Mutating an antibody against a MerR-type helix-turn-helix domain

The antibody Fv covers a surface of short helices and loops, mixing polar, aromatic and charged side chains with exposed leucine. This surface belongs to an HTH merR-type domain-containing protein from a candidate division KSB1 bacterium. Every structure here is modeled, and every verdict on binding is a prediction drawn from those models rather than a measurement.

Target: MEKVYLTVNEASKKTSVSVHTLRYWEKVFDGILVPLRTKGNQRRYSPKDIEIIFSIKKLLKDDLYSTAGAKKILKKEK

Starting antibody: VH: EVKLEESGGGLVQPGGSMKLSCVASRFTEAFLEMNWVRQSPEKGLEWVAQISDEGNGVATHYAESVKGRFTISRDDSKSSVYLQMNNLRAEDTGIYYCTGLNYQNWGQGTLVTVSA VL: DIVMTQAAPSVPVTPGESVSISCRSSKSVVSSNGNDRLYWFLQRPGQSPQLLIYRASKRLSGVPDRFSGSGSGTAFTLRISRVEAEDVGVYYCMQDTQLPITFGAGTKLELK

Folding the sequences together gives this model.
Amino acid sequence: MEKVYLTVNEASKKTSVSVHTLRYWEKVFDGILVPLRTKGNQRRYSPKDIEIIFSIKKLLKDDLYSTAGAKKILKKEK
Amino acid sequence: EVKLEESGGGLVQPGGSMKLSCVASRFTEAFLEMNWVRQSPEKGLEWVAQISDEGNGVATHYAESVKGRFTISRDDSKSSVYLQMNNLRAEDTGIYYCTGLNYQNWGQGTLVTVSA
Amino acid sequence: DIVMTQAAPSVPVTPGESVSISCRSSKSVVSSNGNDRLYWFLQRPGQSPQLLIYRASKRLSGVPDRFSGSGSGTAFTLRISRVEAEDVGVYYCMQDTQLPITFGAGTKLELK
């Protein structure tokens, strides 16, 4: 199985999180959601990054954590 | 702190159209899920429409009473959510609020009056 | 639709007293991850609703600890200890475990 890195549009589609929200989360969850950058400065999302995005969604929408609370939880995980 | 501001309300005749705007002071996680909620003496607080990050990037949902007549949309680059209201009826009269993720931020409301 | 019922339309109170406001849902408001998606709001005269309690019992940051929520499933209570004048207004419960989002009719807290 080849490892697939996703563009921001592909990540947005897979996670159902808008591109603007993904870019915002990169700033807010710095050090946690850190997608790879190509030489052309385009974002590439690994499978781990996709898992992180799903975790952020769950913490904020389902578990109703604040952004600060979600960051604290995610920093304790790997 | 995010501040939300609704605008676009006013007086309109039955069958008319109106577009409400909700502008946030900045883009935040509030936009993961935005709702329009209206308030009238007859029905109290009533959910109207939702736009959220789900499905193919953006999902919309409507109260049965407005389905087919109202359209919720957003423009993330302007930190704005909109409510297009068509074929307005007297029962659509009320104060319309926008509210962000988990209902932590509410605007001040904009009054919509549908009267002949 | 989940019907949210607040049986008391108003509750008179003297400042310093403690009061409880009840809310019942016609169906469970527990989401698939086990959380009660039950919210309490205060609406002061002329103002928009203000979130107080989420997940049935969690206070939003900045809400005084004299406000506490309890209950689960279909029966919920908001308790206000040592009521102050600024607590006057209408208290609403709401659920968002399923669409449509639905509110209770409100319970007005009035000074005697």

Numbering runs sequentially along each chain, not by an antibody convention. Antibody residues are marked heavy or light; all others are the target's. Each candidate is built on and compared with the incumbent, the best design so far.

1. Heavy Gly55→Ala with light Tyr39→Trp, Tyr54→Arg and Arg55→Trp is expected to hurt. All three original light residues contact Leu64, while heavy Gly55 hydrogen-bonds to Ser16 through its backbone. The tryptophans may crowd Leu64, but the candidate yields no reliable model to check.

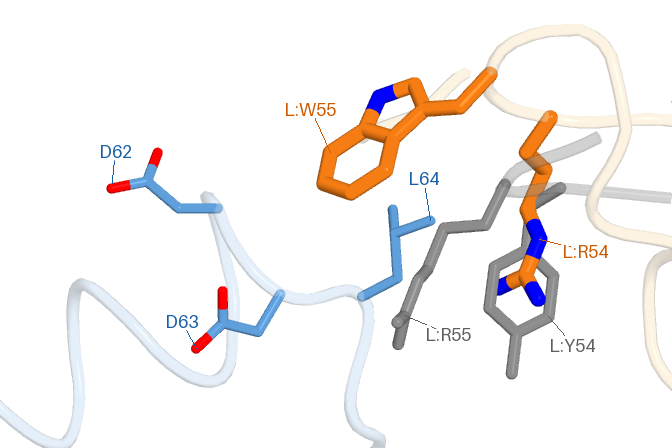
Light Arg55→Trp and Tyr54→Arg near Asp62, Asp63 and Leu64, with old side chains gray, new ones orange and target residues blue, as in every close-up. Dashes in these pictures mark polar contacts in a single prediction; the text counts only contacts that most of the models share.

2. Heavy Glu54→Ser with light Tyr54→Lys is expected to help, and becomes the incumbent. At this light framework position, lysine still lies against Leu64 and adds a hydrogen bond to its backbone. The serine, in CDR-H2, gives up a backbone hydrogen bond with Ser16, while heavy Thr28 gains contact with Tyr24. Lysine's long, amine-tipped chain plausibly suits this spot, though neither mutation is tested alone.

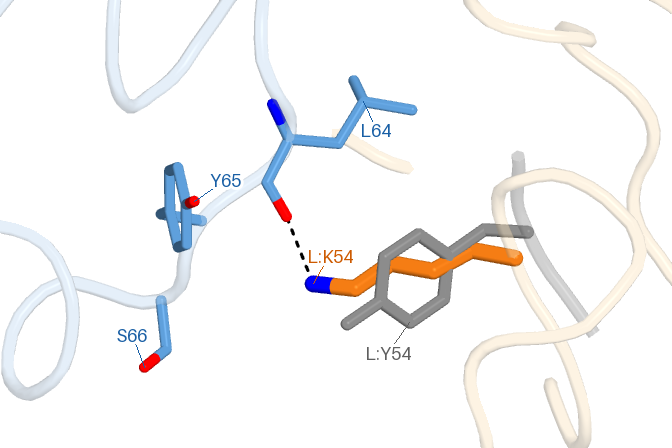
Light Tyr54→Lys beside Leu64, Tyr65 and Ser66.

3. Heavy Leu32→His and Asn56→Ser are expected to hurt badly. Heavy Leu32, in CDR-H1, nestles against Trp25, Leu60 and Lys61, and heavy Asn56 rests on Lys13. No dependable complex emerges; a polar ring may fit poorly among those largely nonpolar neighbors.

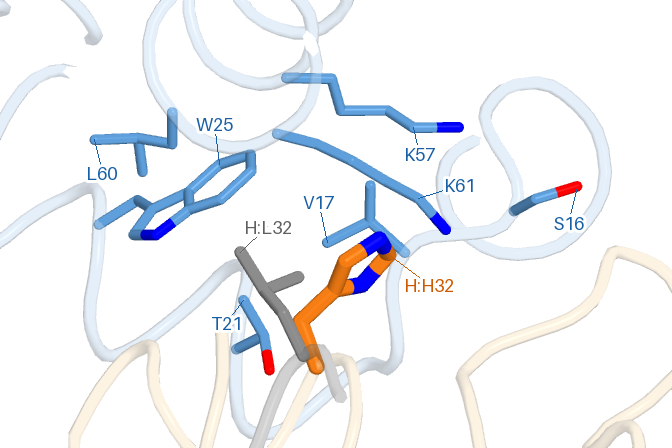
Heavy Leu32→His with Thr21, Trp25, Leu60 and Lys61.

4. Heavy Phe27→Thr, Glu29→Trp, Ser52→Tyr and Ser54→Gln together are expected to hurt greatly, leaving the binding mode uncertain. They remove a ring lying across His20, Thr21 and Tyr24, and a carboxylate that hydrogen-bonds to Tyr24 and Thr67. Those losses seem more serious than replacing serines that hardly reach the target.

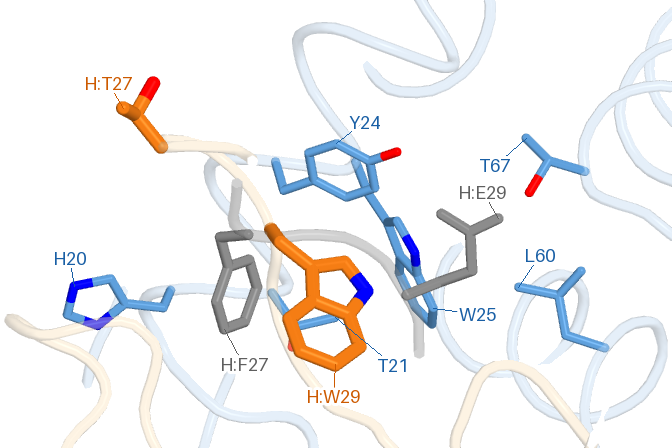
Heavy Glu29→Trp and Phe27→Thr, overlaid on the earlier pose near His20, Tyr24 and Thr67.

5. Heavy Asn102→Gly with light Arg55→Tyr is expected to hurt. Glycine drops the CDR-H3 hydrogen bond to the Leu60 backbone. The tyrosine, in CDR-L2, keeps Leu64 contact but shifts its hydrogen bond from the backbone of Asp63 to that of Asp62. Heavy Leu101 gains Leu64, yet CDR-H1 loses contacts with Tyr24, Leu60 and Lys61, which may outweigh it.

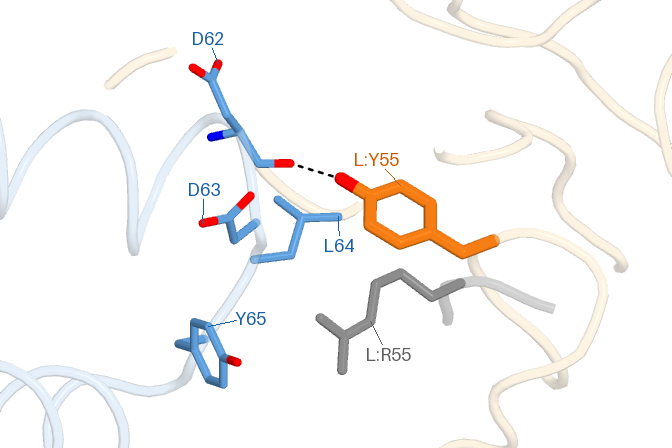
Light Arg55→Tyr beside Asp62, Asp63 and Leu64.

6. From heavy Phe27→Tyr and Asp53→Thr, expect a large loss. Heavy Asp53 hydrogen-bonds to both the backbone and side chain of Ser18, which a neutral, branched threonine may struggle to match. Without a trustworthy structure, that effect cannot be separated from the ring's new hydroxyl.

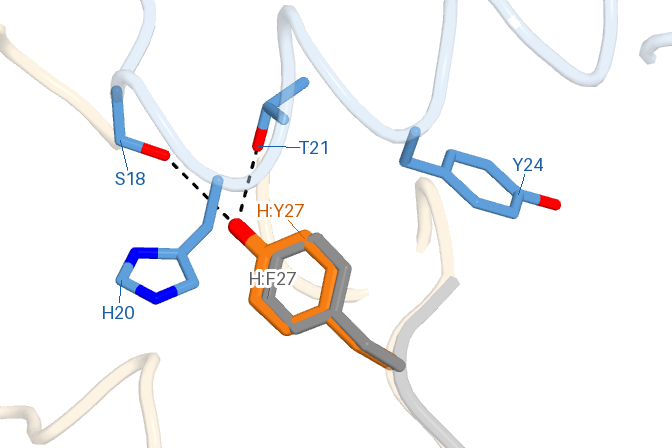
Heavy Phe27→Tyr near Ser18, His20, Thr21 and Tyr24.

7. Heavy Glu33→Asp with light Arg55→Lys is expected to help, and takes over as incumbent. Where glutamate only grazes Lys61, the shorter aspartate forms a salt bridge, the likeliest source of the gain. The new lysine preserves arginine's contacts with Asp63 and Leu64. Heavy Leu101 gains Leu60, although heavy Asn102 loses its hydrogen bond there and CDR-H1 loses some Tyr24 packing.

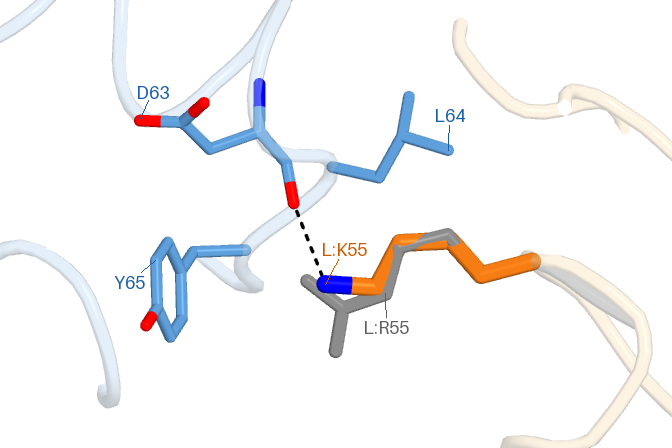
Light Arg55→Lys beside Asp63, Leu64 and Tyr65.

8. Heavy Ser52→Glu and light Lys55→Tyr are expected to hurt severely. The serine has no consistent target contact, while the lysine engages Leu64 and the Asp63 backbone. The candidate cannot be placed with confidence, and the old contacts do not explain why.

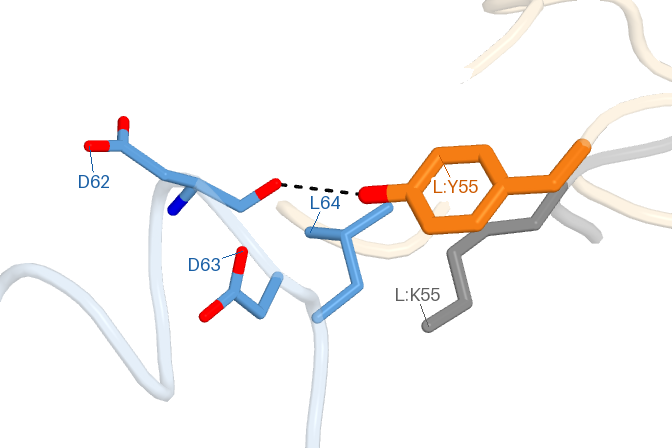
Light Lys55→Tyr near Asp62, Asp63 and Leu64.

9. Heavy Glu29→Leu, Asp53→Val, Gly55→Asp and Asn56→Gly are expected to hurt a great deal. Leucine and valine side chains cannot reproduce the acids' hydrogen bonds to Tyr24, Thr67, Ser18 and Thr21. Replacing glycine may also crowd the Ser16 loop, though the modeled complex is too uncertain to tell.

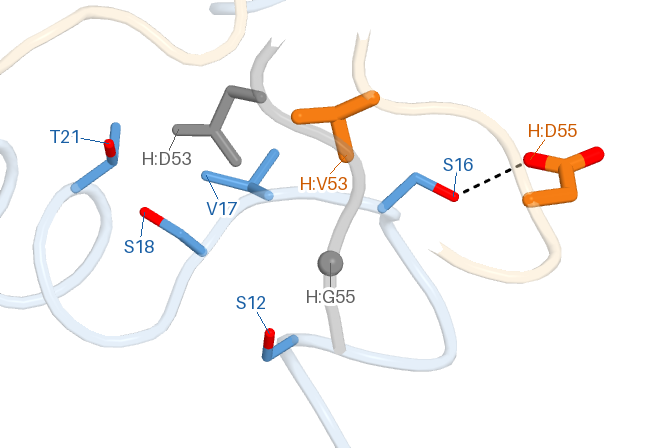
Heavy Asp53→Val and Gly55→Asp near Ser16, Ser18 and Thr21.

10. With heavy Phe27→Tyr, Asp53→Leu and Leu101→Asn plus light Tyr39→Phe, predicted binding is hurt sharply. Heavy Tyr27 only skims the target, and heavy Leu53 touches Ser18 without hydrogen-bonding to it or Thr21. Heavy Asn101 trades packing against Leu60 and Lys61 for a hydrogen bond to the Leu60 backbone. Closer contact between light Phe39 and Leu64 apparently cannot compensate.

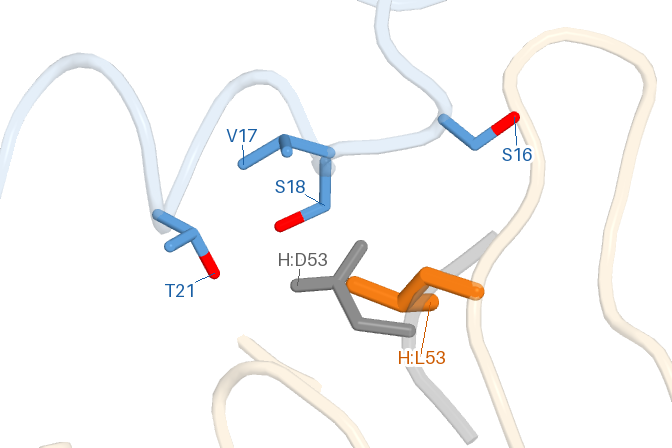
Heavy Asp53→Leu beside Val17, Ser18 and Thr21.

11. Heavy Arg26→Asn, Asp33→Asn, Ser54→Gly and Asn56→Gly are expected to hurt markedly. Neutral heavy Asn33 loses the Lys61 salt bridge, and heavy Gly56 no longer rests firmly on Lys13. The other positions make only faint contacts to begin with. The lost charge is a plausible cause, and extra glycines may loosen CDR-H2.

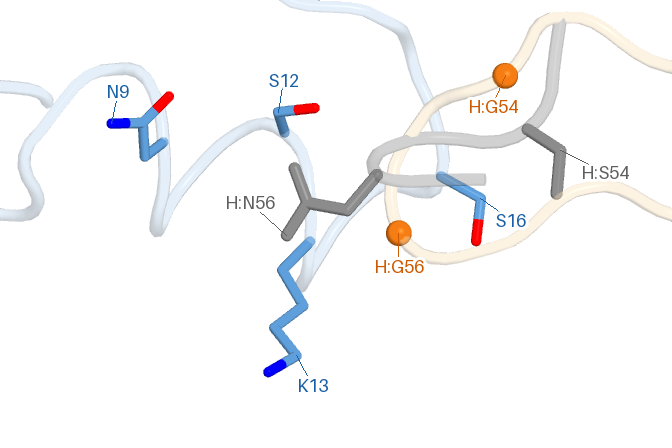
Heavy Asn56→Gly and Ser54→Gly near Ser12, Lys13 and Ser16.

12. Heavy Ser54→Ile with Leu101→Lys is expected to hurt substantially, and gives no convincing complex. The serine merely brushes Ser16, but the leucine sits against Leu60 and Lys61. A lysine there would bring positive charge close to Lys61, inviting repulsion.

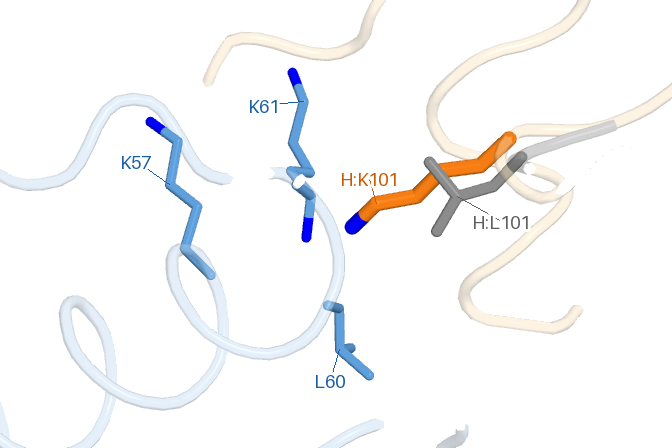
Heavy Leu101→Lys, overlaid on the earlier pose near Lys57, Leu60 and Lys61.

13. Heavy Glu29→Asp, Asp53→Tyr, Leu101→Glu and Asn102→Asp are expected to hurt considerably. A shorter acid may fall short of Tyr24 and Thr67, a bulky ring replaces the carboxylate at Ser18, and charge replaces nonpolar contact at Leu60. No reliable structure distinguishes these possibilities.

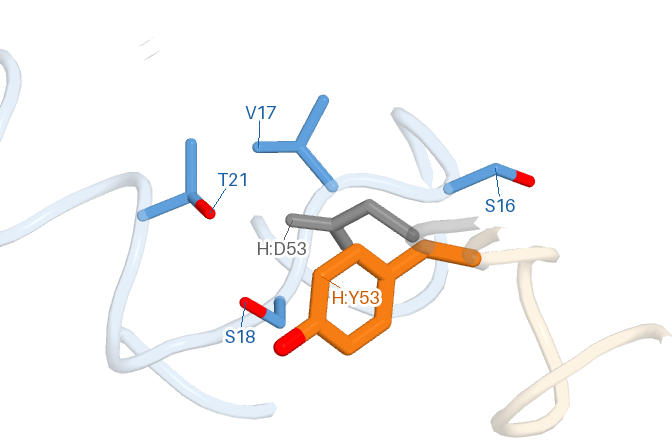
Heavy Asp53→Tyr, overlaid on the earlier pose near Ser16, Ser18 and Thr21.

14. For heavy Phe27→Ile and Glu29→Leu, the expectation is that they hurt badly. Isoleucine lacks the flat face that meets His20 and Tyr24, and leucine cannot hydrogen-bond to Tyr24 or Thr67. The placement becomes uncertain, suggesting that hydrophobicity alone does not satisfy this patch.

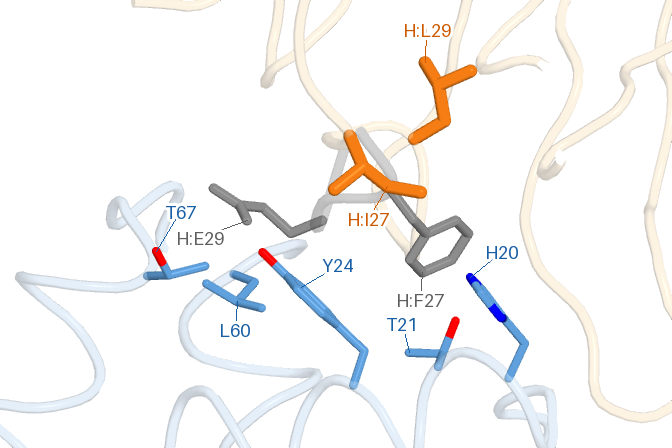
Heavy Phe27→Ile and Glu29→Leu near His20, Tyr24 and Thr67.

15. Heavy Ser52→Glu and Asn102→Gly with light Lys54→Tyr and Lys55→Tyr are expected to help, making a new incumbent. Heavy Glu52 joins heavy Asp33 in salt-bridging Lys61, while heavy Gly102 replaces a weakly engaged side chain. Both tyrosines lie against Leu64, and light Tyr55 hydrogen-bonds to the Asp62 backbone. Heavy Asn56 gains a hydrogen bond to Ser16 and heavy Leu101 reaches Leu64, though CDR-H1 sheds some contacts. Three of these substitutions appear in unsuccessful candidates 5 and 8, so their value seems to depend on context.

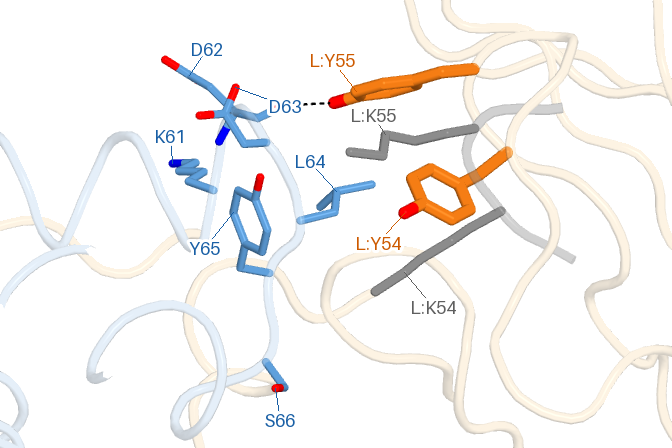
Light Lys55→Tyr and Lys54→Tyr beside Asp62, Asp63 and Leu64.

16. Heavy Gly102→Gln with light Tyr54→Phe is expected to hurt greatly. Phenylalanine retains the ring that meets Leu64, so suspicion falls on glutamine crowding the space nearby. With no dependable model, the missing hydroxyl cannot be ruled out.

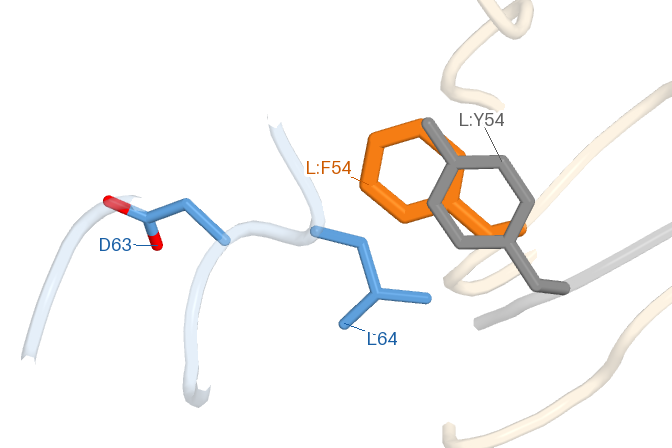
Light Tyr54→Phe near Asp63 and Leu64.

17. Heavy Leu101→Val and light Tyr55→Pro are expected to hurt severely. The shorter valine keeps Lys61 but loses Leu64, and proline retains none of the tyrosine's contacts with Asp62 and Leu64. Light Tyr54 picks up the Asp62 backbone hydrogen bond, but heavy Asn56 loses its bond to Ser16. Uncovering Leu64 probably contributes to the decline.

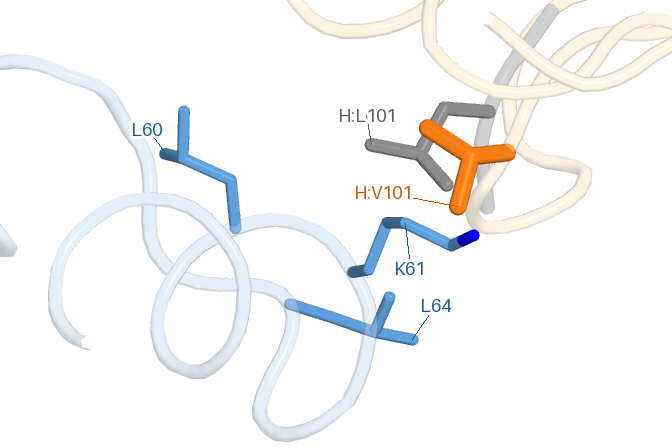
Heavy Leu101→Val beside Leu60, Lys61 and Leu64.

Candidate 15 is the best overall, predicted to bind far better than the start, with moderate confidence in its interface. It carries heavy Glu33→Asp, Ser52→Glu, Glu54→Ser and Asn102→Gly plus light Arg55→Tyr; light position 54 is tyrosine again.

Final antibody: VH: EVKLEESGGGLVQPGGSMKLSCVASRFTEAFLDMNWVRQSPEKGLEWVAQIEDSGNGVATHYAESVKGRFTISRDDSKSSVYLQMNNLRAEDTGIYYCTGLGYQNWGQGTLVTVSA VL: DIVMTQAAPSVPVTPGESVSISCRSSKSVVSSNGNDRLYWFLQRPGQSPQLLIYYASKRLSGVPDRFSGSGSGTAFTLRISRVEAEDVGVYYCMQDTQLPITFGAGTKLELK

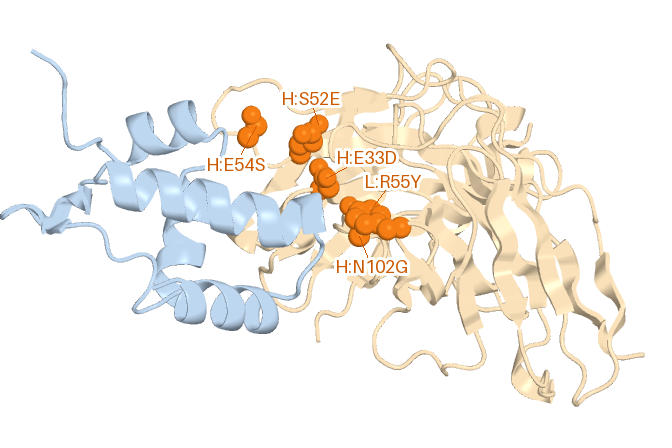
The final complex, with the target pale blue, the antibody pale orange and side chains that differ from the start as orange spheres.

The predictions favor acids at heavy 33 and 52 to pair with Lys61, and a cover for Leu64 built from heavy Leu101 and tyrosines at light 54 and 55, with glycine at heavy 102. They also favor keeping the aromatic heavy Phe27 against His20 and Tyr24, nonpolar heavy Leu32 against Trp25 and Leu60, and hydrogen bonds from heavy Asp53 to Ser18 and Thr21, heavy Glu29 to Thr67, and heavy Asn56 to Ser16.

They disfavor nonpolar replacements for heavy Glu29 or Asp53, neutralizing heavy Asp33, swapping out heavy Phe27, making heavy Leu101 smaller or polar, and proline at light 55. Since every candidate combines mutations, these preferences are inferred from groups, and a substitution that disappoints in one combination can belong in another.